Shaping a minibinder against a CARDB domain

Our starting design is a minibinder of 91 residues that lays its second strand alongside a strand of its target, a CARDB domain-containing protein from Natrinema pallidum. The structures and binding outcomes here are all computer predictions, and none has been measured.

The target sequence: MAGNVIVTARVTNDSSSPESGTLLAEVDVQNGEMYTHRKDITVDGDGSETFEIKFDIPMGDSLSGFQYDYDAKIE

The starting design: MVRLSREELERVLEVLKNNGSILIRGRISLGSISAEVYVEFPFDEPEDFDVSLLERALERNPDSVFVVERDEDGRETAYQLRDGELVRVEL

The two are predicted to dock like this:
């Protein structure tokens, strides 16, 4: 019943040494709340990994037919 | 401004009613780290469908936008809207 927005990132490291960063995902529900989540990530040299962020959007925000906007970045 | 025709909307809704979602693919990077990112918006019921989300995503980049359905076994099938038709594609 609650809406779920799922952000999945397939992260690749093109260098030969491990690299770290923070995956940031944001979901903005017009006439509702903005949801932000960050995940610290480390990816082995020449490797790849998949990360998932799930937003459990409350029924009130989900059921109103709100406009969604979204963003994702690594910092 | 992108607006779906009635026929396009009906085709999209027909797919979405099967445990469907709108999925948007993007790419982000920082230095040597790069990522292919998928943002998935599931729609459990017809009244939950946000046509403006789909229209805005198509206006931004139609190649990034997928309409997805799932069968009883959870097997996914993805489509893109091309020339007024939903065309089956691989993610």
């Amino acid at each position: 019943m609650a809406g779920n927005v799922i952000v999945t990132a397939r992260v690749t490291n093109d260098s030969s040494s491990p690299e770290s960063g923070t995956l940031l995902a944001e979901v903005d529900v017009q006439n509702g709340e903005m949801y932000t989540h960050r995940k610290d990530i480390t990816v082995d040299g020449d490797g790849s990994e998949t990360f998932e962020i799930k937003f459990d959007i409350p029924m009130g925000d989900s059921l109103s037919g709100f406009q969604y906007d979204y963003d994702a970045k690594i910092e | 401004m992108v607006r779906l025709s009635r026929e396009e909307l009906e085709r999209v809704l027909e797919v979405l009613k099967n445990n469907g979602s709108i999925l948007i693919r993007g790419r982000i990077s920082l230095g040597s780290i790069s990522a292919e990112v998928y943002v998935e918006f599931p729609f459990d019921e017809p009244e939950d469908f946000d046509v403006s989300l789909l229209e805005r995503a198509l206006e931004r980049n139609p190649d990034s936008v997928f309409v997805v359905e799932r069968d009883e076994d959870g097997r996914e099938t993805a489509y893109q809207l091309r020339d007024g038709e939903l065309v089956r594609v691989e993610l």

That second strand makes backbone hydrogen bonds with target Ile6, Thr8, Arg10 and Thr12. The binder's first strand rests against the target between Tyr70 and Glu75, and its second helix reaches target Gln67 through Tyr70. Each round mutates the binder, working from the best design so far, which we call the template.

Round 1 makes S34N and F41Y. Ser34 pairs its backbone with target Thr12, while Phe41 sits against target Val5, Tyr68 and Tyr70. The variant ranks far worse. Asn34 adds hydrogen bonds to target Thr12 and Asp14, but Tyr41 loses Tyr70, so perhaps a hydroxyl fits poorly in this largely nonpolar patch.

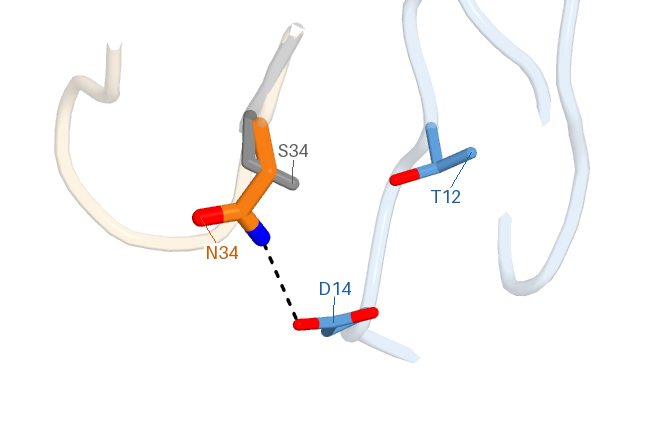
S34N beside target Thr12 and Asp14, with the old side chain gray, the new one orange and target residues blue. Only one of the repeated predictions is pictured each time, with dashes for its possible hydrogen bonds; the discussion ignores those that don't recur across predictions.

Round 2 tries V37I, E40D and E45S. Val37 touches target Ala72, Glu40 bonds to the target's Ile6 backbone, and loop residue Glu45 has no lasting partner. We expect a weaker binder. Ile37 also reaches target Ala9, Asp40 keeps the backbone bond and Ser45 stays free, so the contacts leave the drop unexplained.

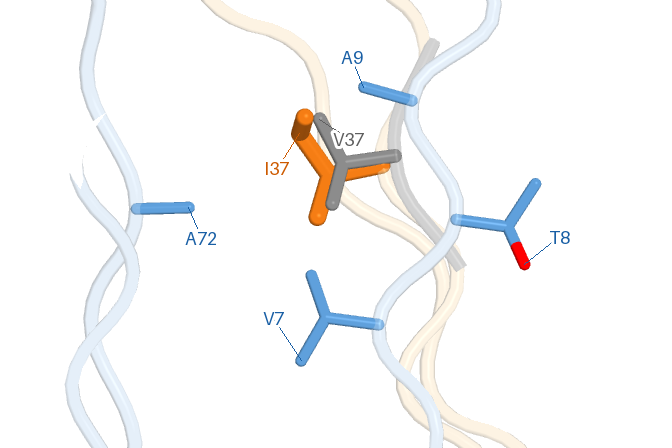
V37I near target Val7, Ala9 and Ala72.

Round 3 pairs S32D with F41Y, again replacing the ring against target Val5, Tyr68 and Tyr70. Ser32, in a loop, hydrogen bonds to target Asn13 and the Asp14 backbone. The ranking falls steeply. Asp32 loses the Asn13 bond and brings a negative charge beside target Asp14, a plausible repulsion, while Tyr41 again lets go of Tyr70.

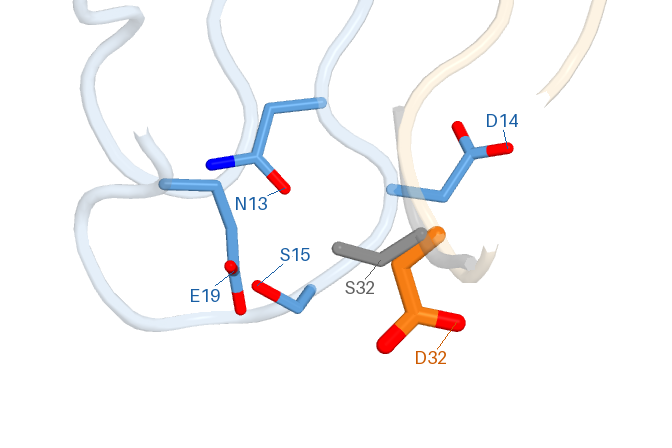
S32D among target Asn13, Asp14, Ser15 and Glu19.

Round 4 changes the pairing strand with A35Y, V37N and E40V. The original residues meet target Val11, Ala72 and Ile6, respectively. This design ranks far worse, and the prediction cannot place it reliably. A bulky ring and a polar amide may disrupt a close, nonpolar fit.

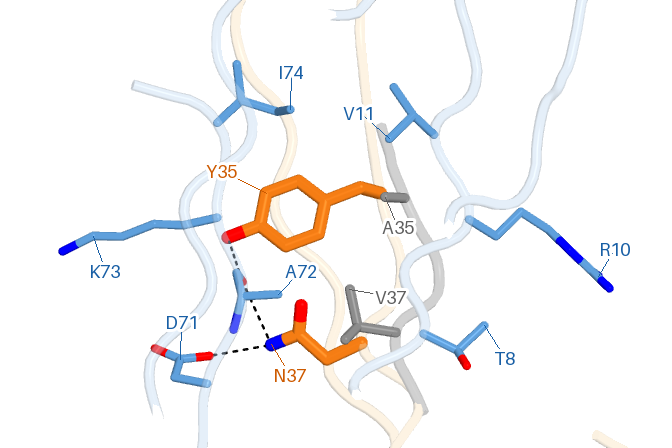
A35Y and V37N with target Val11, Ala72 and Ile74.

Round 5 brings L30V and R60F. Leu30 leans on target Ile74 and Glu75, while helical Arg60 forms a salt bridge with target Asp69 and a hydrogen bond with Tyr70. The result is expected to be a weaker binder. The shorter Val30 only grazes Ile74, and uncharged Phe60 finds no regular partner. Either loss could matter.

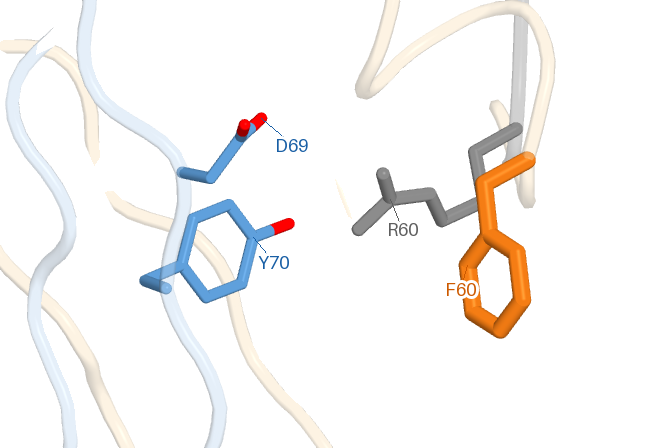
R60F beside target Asp69 and Tyr70.

Round 6 combines L30N, E40D and P42I. Leu30 lies against target Ile74 and Glu75, Glu40 pairs with target Ile6, and Pro42 touches target Asn4. This one ranks better, and all three mutations enter the template. Asn30 hydrogen bonds to the target's Ile74 backbone, and Asp40 keeps its pairing. Ile42 contacts target Ile6 and gains a backbone bond with Asn4. Proline has no amide hydrogen to donate, so replacing it plausibly extends the strand pairing, though the mutations share the credit.

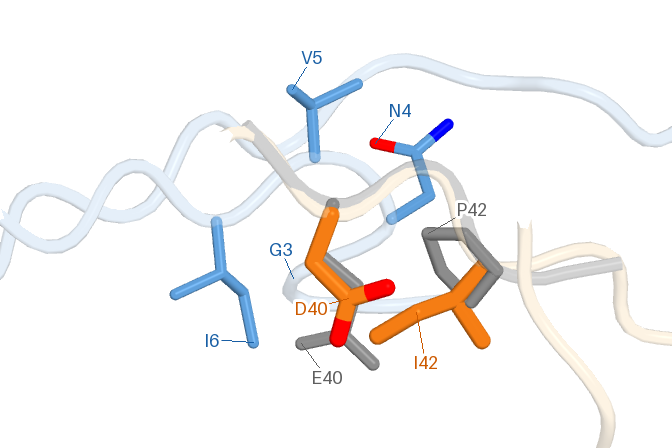
P42I and E40D along target Gly3 to Ile6.

Round 7 tests V39I, F43M and L53F. Val39 contacts target Val7 and Tyr70, Phe43 contacts target Met59, and Leu53 brushes target Tyr68. The ranking is about level, so the template stays. Ile39 keeps the same partners, Met43 switches to target Met1, and Phe53 settles against Tyr68 as binder Asp50 loses it. Gains and losses may cancel.

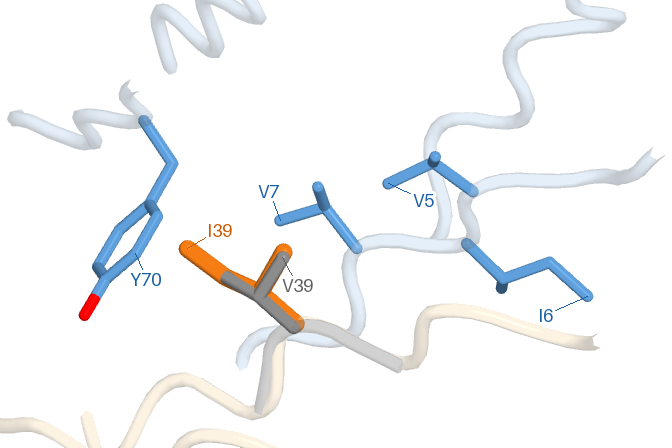
V39I near target Val5, Val7 and Tyr70.

Round 8 takes V39I with D50N. Val39 sits against target Val7 and Tyr70, and loop residue Asp50 touches target Tyr68 and bonds to its backbone. We predict a stronger binder, and both mutations are carried forward. Ile39 holds the same neighbors. Asn50 hydrogen bonds to target Ser62 and the backbones of Gly60 and Phe66, and touches Asp61 and Tyr68. A neutral amide that can donate hydrogen bonds probably suits this acidic loop better than a carboxylate, although D50N is never tested alone.

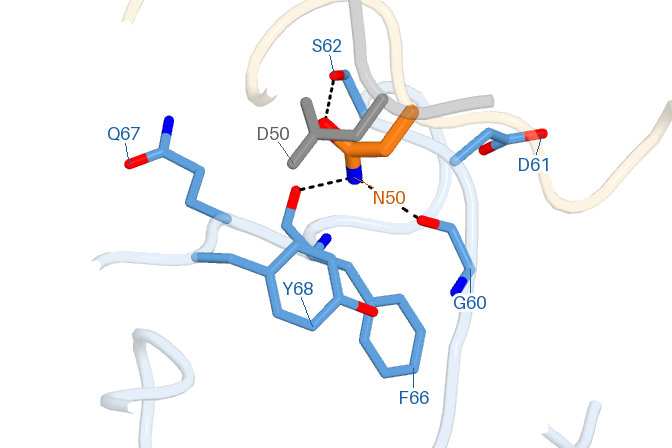
D50N with target Gly60, Asp61, Ser62, Phe66 and Tyr68.

Round 9 introduces I33T, F49M and R60L. Ile33 rests on target Glu19 and Ser20, Phe49 skims target Asp61, and Arg60 bridges to target Asp69. The design ranks far worse, with no dependable binding arrangement. Losing nonpolar bulk at 33 and charge at 60 could both contribute.

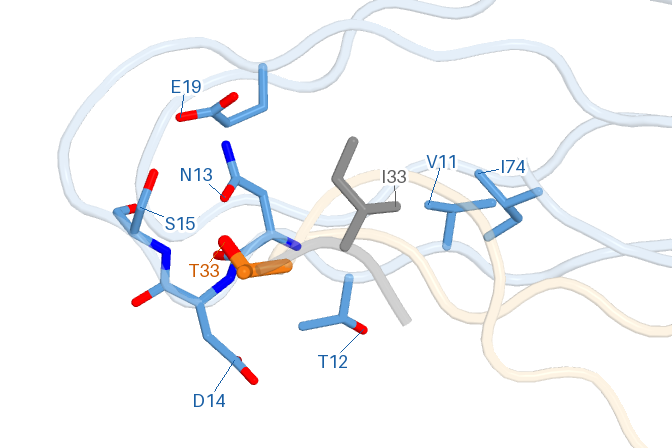
I33T overlaid on the template's pose, near target Val11, Asn13 and Glu19.

Round 10 makes F49Y and R60Y, changing a slight contact with target Asp61 and the salt bridge to target Asp69. A weaker binder is predicted. Neither tyrosine engages the target consistently, and binder Asn50 loses target Gly60 and Asp61. The missing salt bridge is again a suspect, along with a disturbed loop.

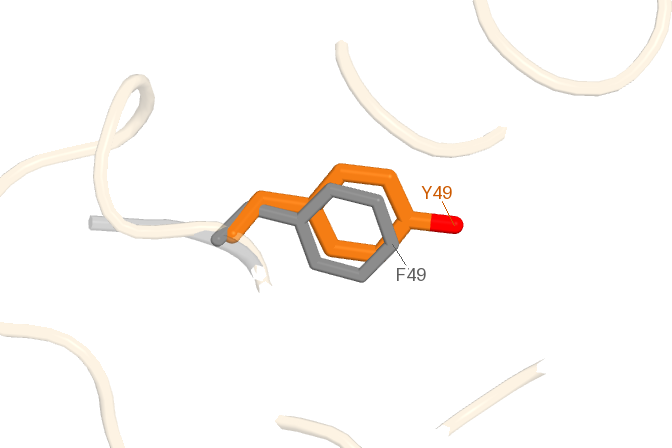
F49Y, with no target residue near enough to draw.

Round 11 tries S29G, F49T and N50S. Ser29 and Phe49 lightly touch target Ile74 and Asp61, respectively, while Asn50 bonds to target Gly60, Ser62 and Phe66. The variant ranks far worse. The binder shifts, Thr49 meets target Ser62 and Leu63, and binder Ile28 leaves target Ala72 and Lys73. Ser50 holds nothing steadily, perhaps being too short to stand in for asparagine.

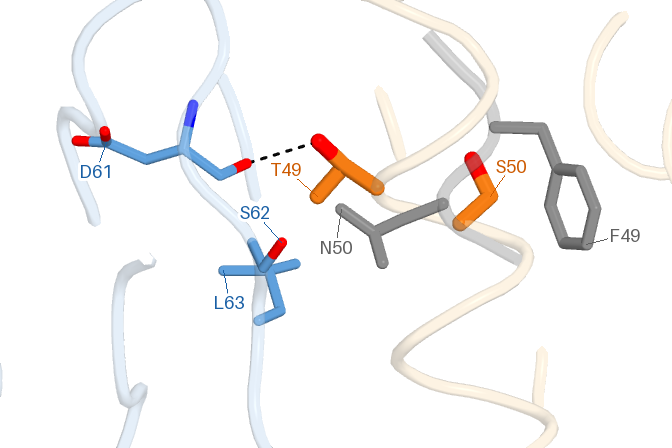
N50S and F49T near target Asp61, Ser62 and Leu63, with the old binder overlaid on the new pose.

Round 12 applies I28Y, S32T and E36R. Ile28 covers target Ala72 through Ile74, Ser32 bonds to target Asn13 and Asp14, and Glu36 pairs backbones with target Arg10. We expect a much weaker binder. Tyr28 adds a bond to the target's Ile74 backbone, but Thr32 loses Asn13, and binder Asn50 loses part of its grip. Arg36 keeps the pairing, yet may be repelled by Arg10.

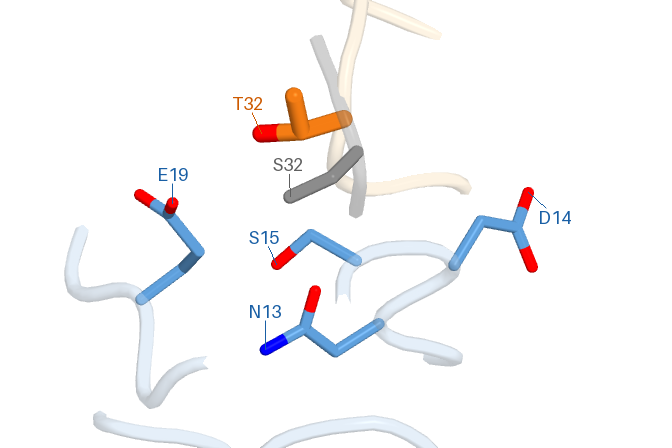
S32T among target Asn13, Asp14, Ser15 and Glu19.

Round 13 joins N30S and L53I. Asn30 bonds to the target's Ile74 backbone, and Leu53 contacts target Tyr68 and Tyr70. The ranking hardly moves, and the template is kept. Ser30 touches Ile74 without the bond, which suggests that bond is dispensable, and Ile53 trades Tyr70 for target Met59.

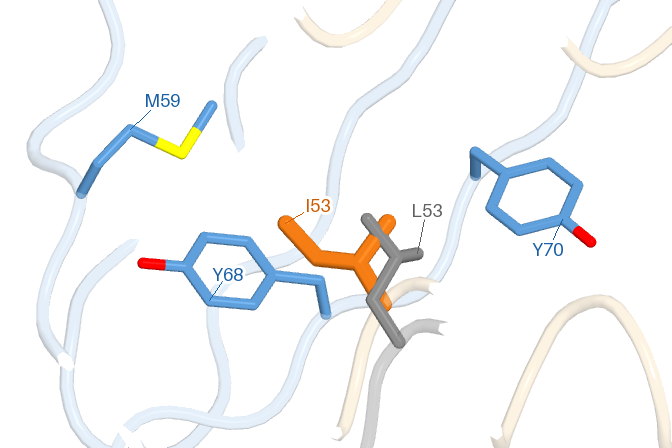
L53I with target Met59, Tyr68 and Tyr70.

Round 14 makes A35G, E47D and S52A. Ala35 touches target Val11, Glu47 grazes target Asp61, and the Ser52 backbone bonds to target Ser62. Predicted binding is essentially unchanged, so we keep the template. All three new residues make only faint contacts, but binder Ile33 picks up target Val11 and Val37 picks up Ala72, possibly compensating.

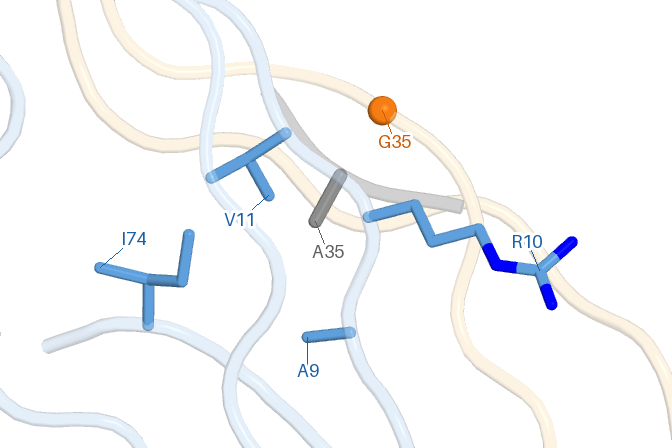
A35G near target Ala9, Arg10 and Val11.

Round 15 combines A35L, F41Y and A57D. Ala35 faces target Val11, Phe41 nestles among target Val5, Met59, Tyr68 and Tyr70, and Ala57 just reaches Tyr70. This ranks far worse. Asp57 bonds to Tyr70, but Tyr41 keeps only Val5 while gaining target Phe66. Leu35 moves onto target Ala9, Ala72 and Lys73, possibly crowding out binder Ile28, which loses its contacts.

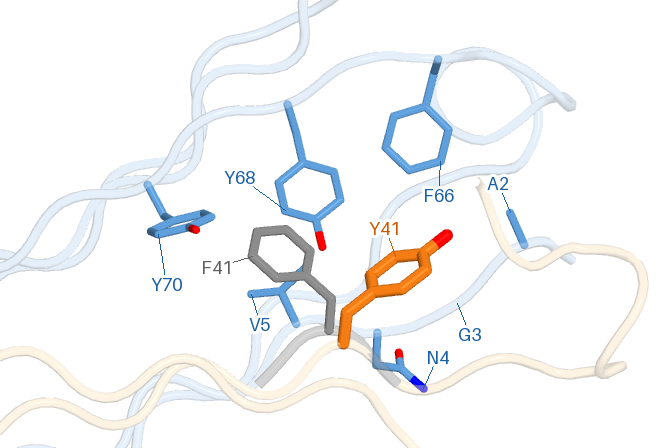
F41Y with target Val5, Phe66, Tyr68 and Tyr70.

Round 16 makes I28K and I33Y. Ile28 lies across target Ala72 through Ile74, and Ile33 against target Glu19 and Ser20. A far weaker binder is expected, and its position on the target is uncertain. Lysine may clash electrostatically with target Lys73, and tyrosine may not fit where the compact isoleucine does.

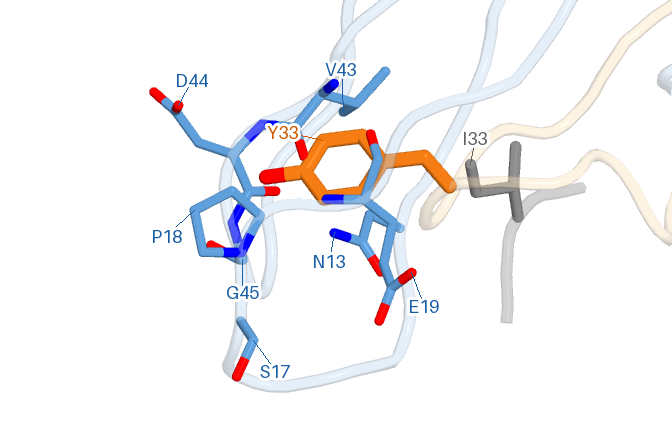
I33Y overlaid on the template's pose, near target Asn13, Pro18 and Glu19.

The best design overall comes from round 8 and carries L30N, V39I, E40D, P42I and D50N. It ranks far better than the start, with a confidently predicted interface.

Its sequence: MVRLSREELERVLEVLKNNGSILIRGRISNGSISAEVYIDFIFDEPEDFNVSLLERALERNPDSVFVVERDEDGRETAYQLRDGELVRVEL

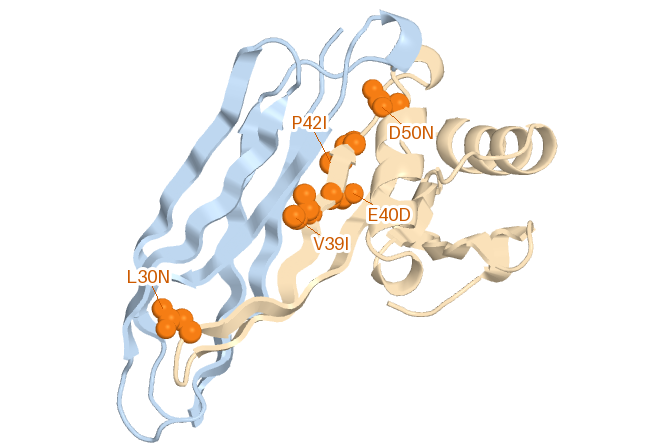
The final complex, with the target pale blue, the binder pale orange and side chains that differ from the start as orange spheres.

So what does this target want? Since mutations always come in groups, the lessons for single positions are inferences. The predictions favor a binder strand paired from target Thr12 all the way to Asn4, with a residue such as isoleucine replacing proline at binder position 42. They favor nonpolar side chains along the interface: isoleucine at 28 and 33, a small residue at 35, valine at 37, isoleucine or valine at 39, and phenylalanine at 41. The favored polar anchors are Ser32 for target Asn13, Asn50 for the region around target Ser62, and Arg60 for target Asp69. Binder positions 30, 52 and 53 appear more forgiving. The predictions argue against tyrosine at 41, bulk at 35, replacing Arg60, and setting like charges beside target Asp14 or Arg10.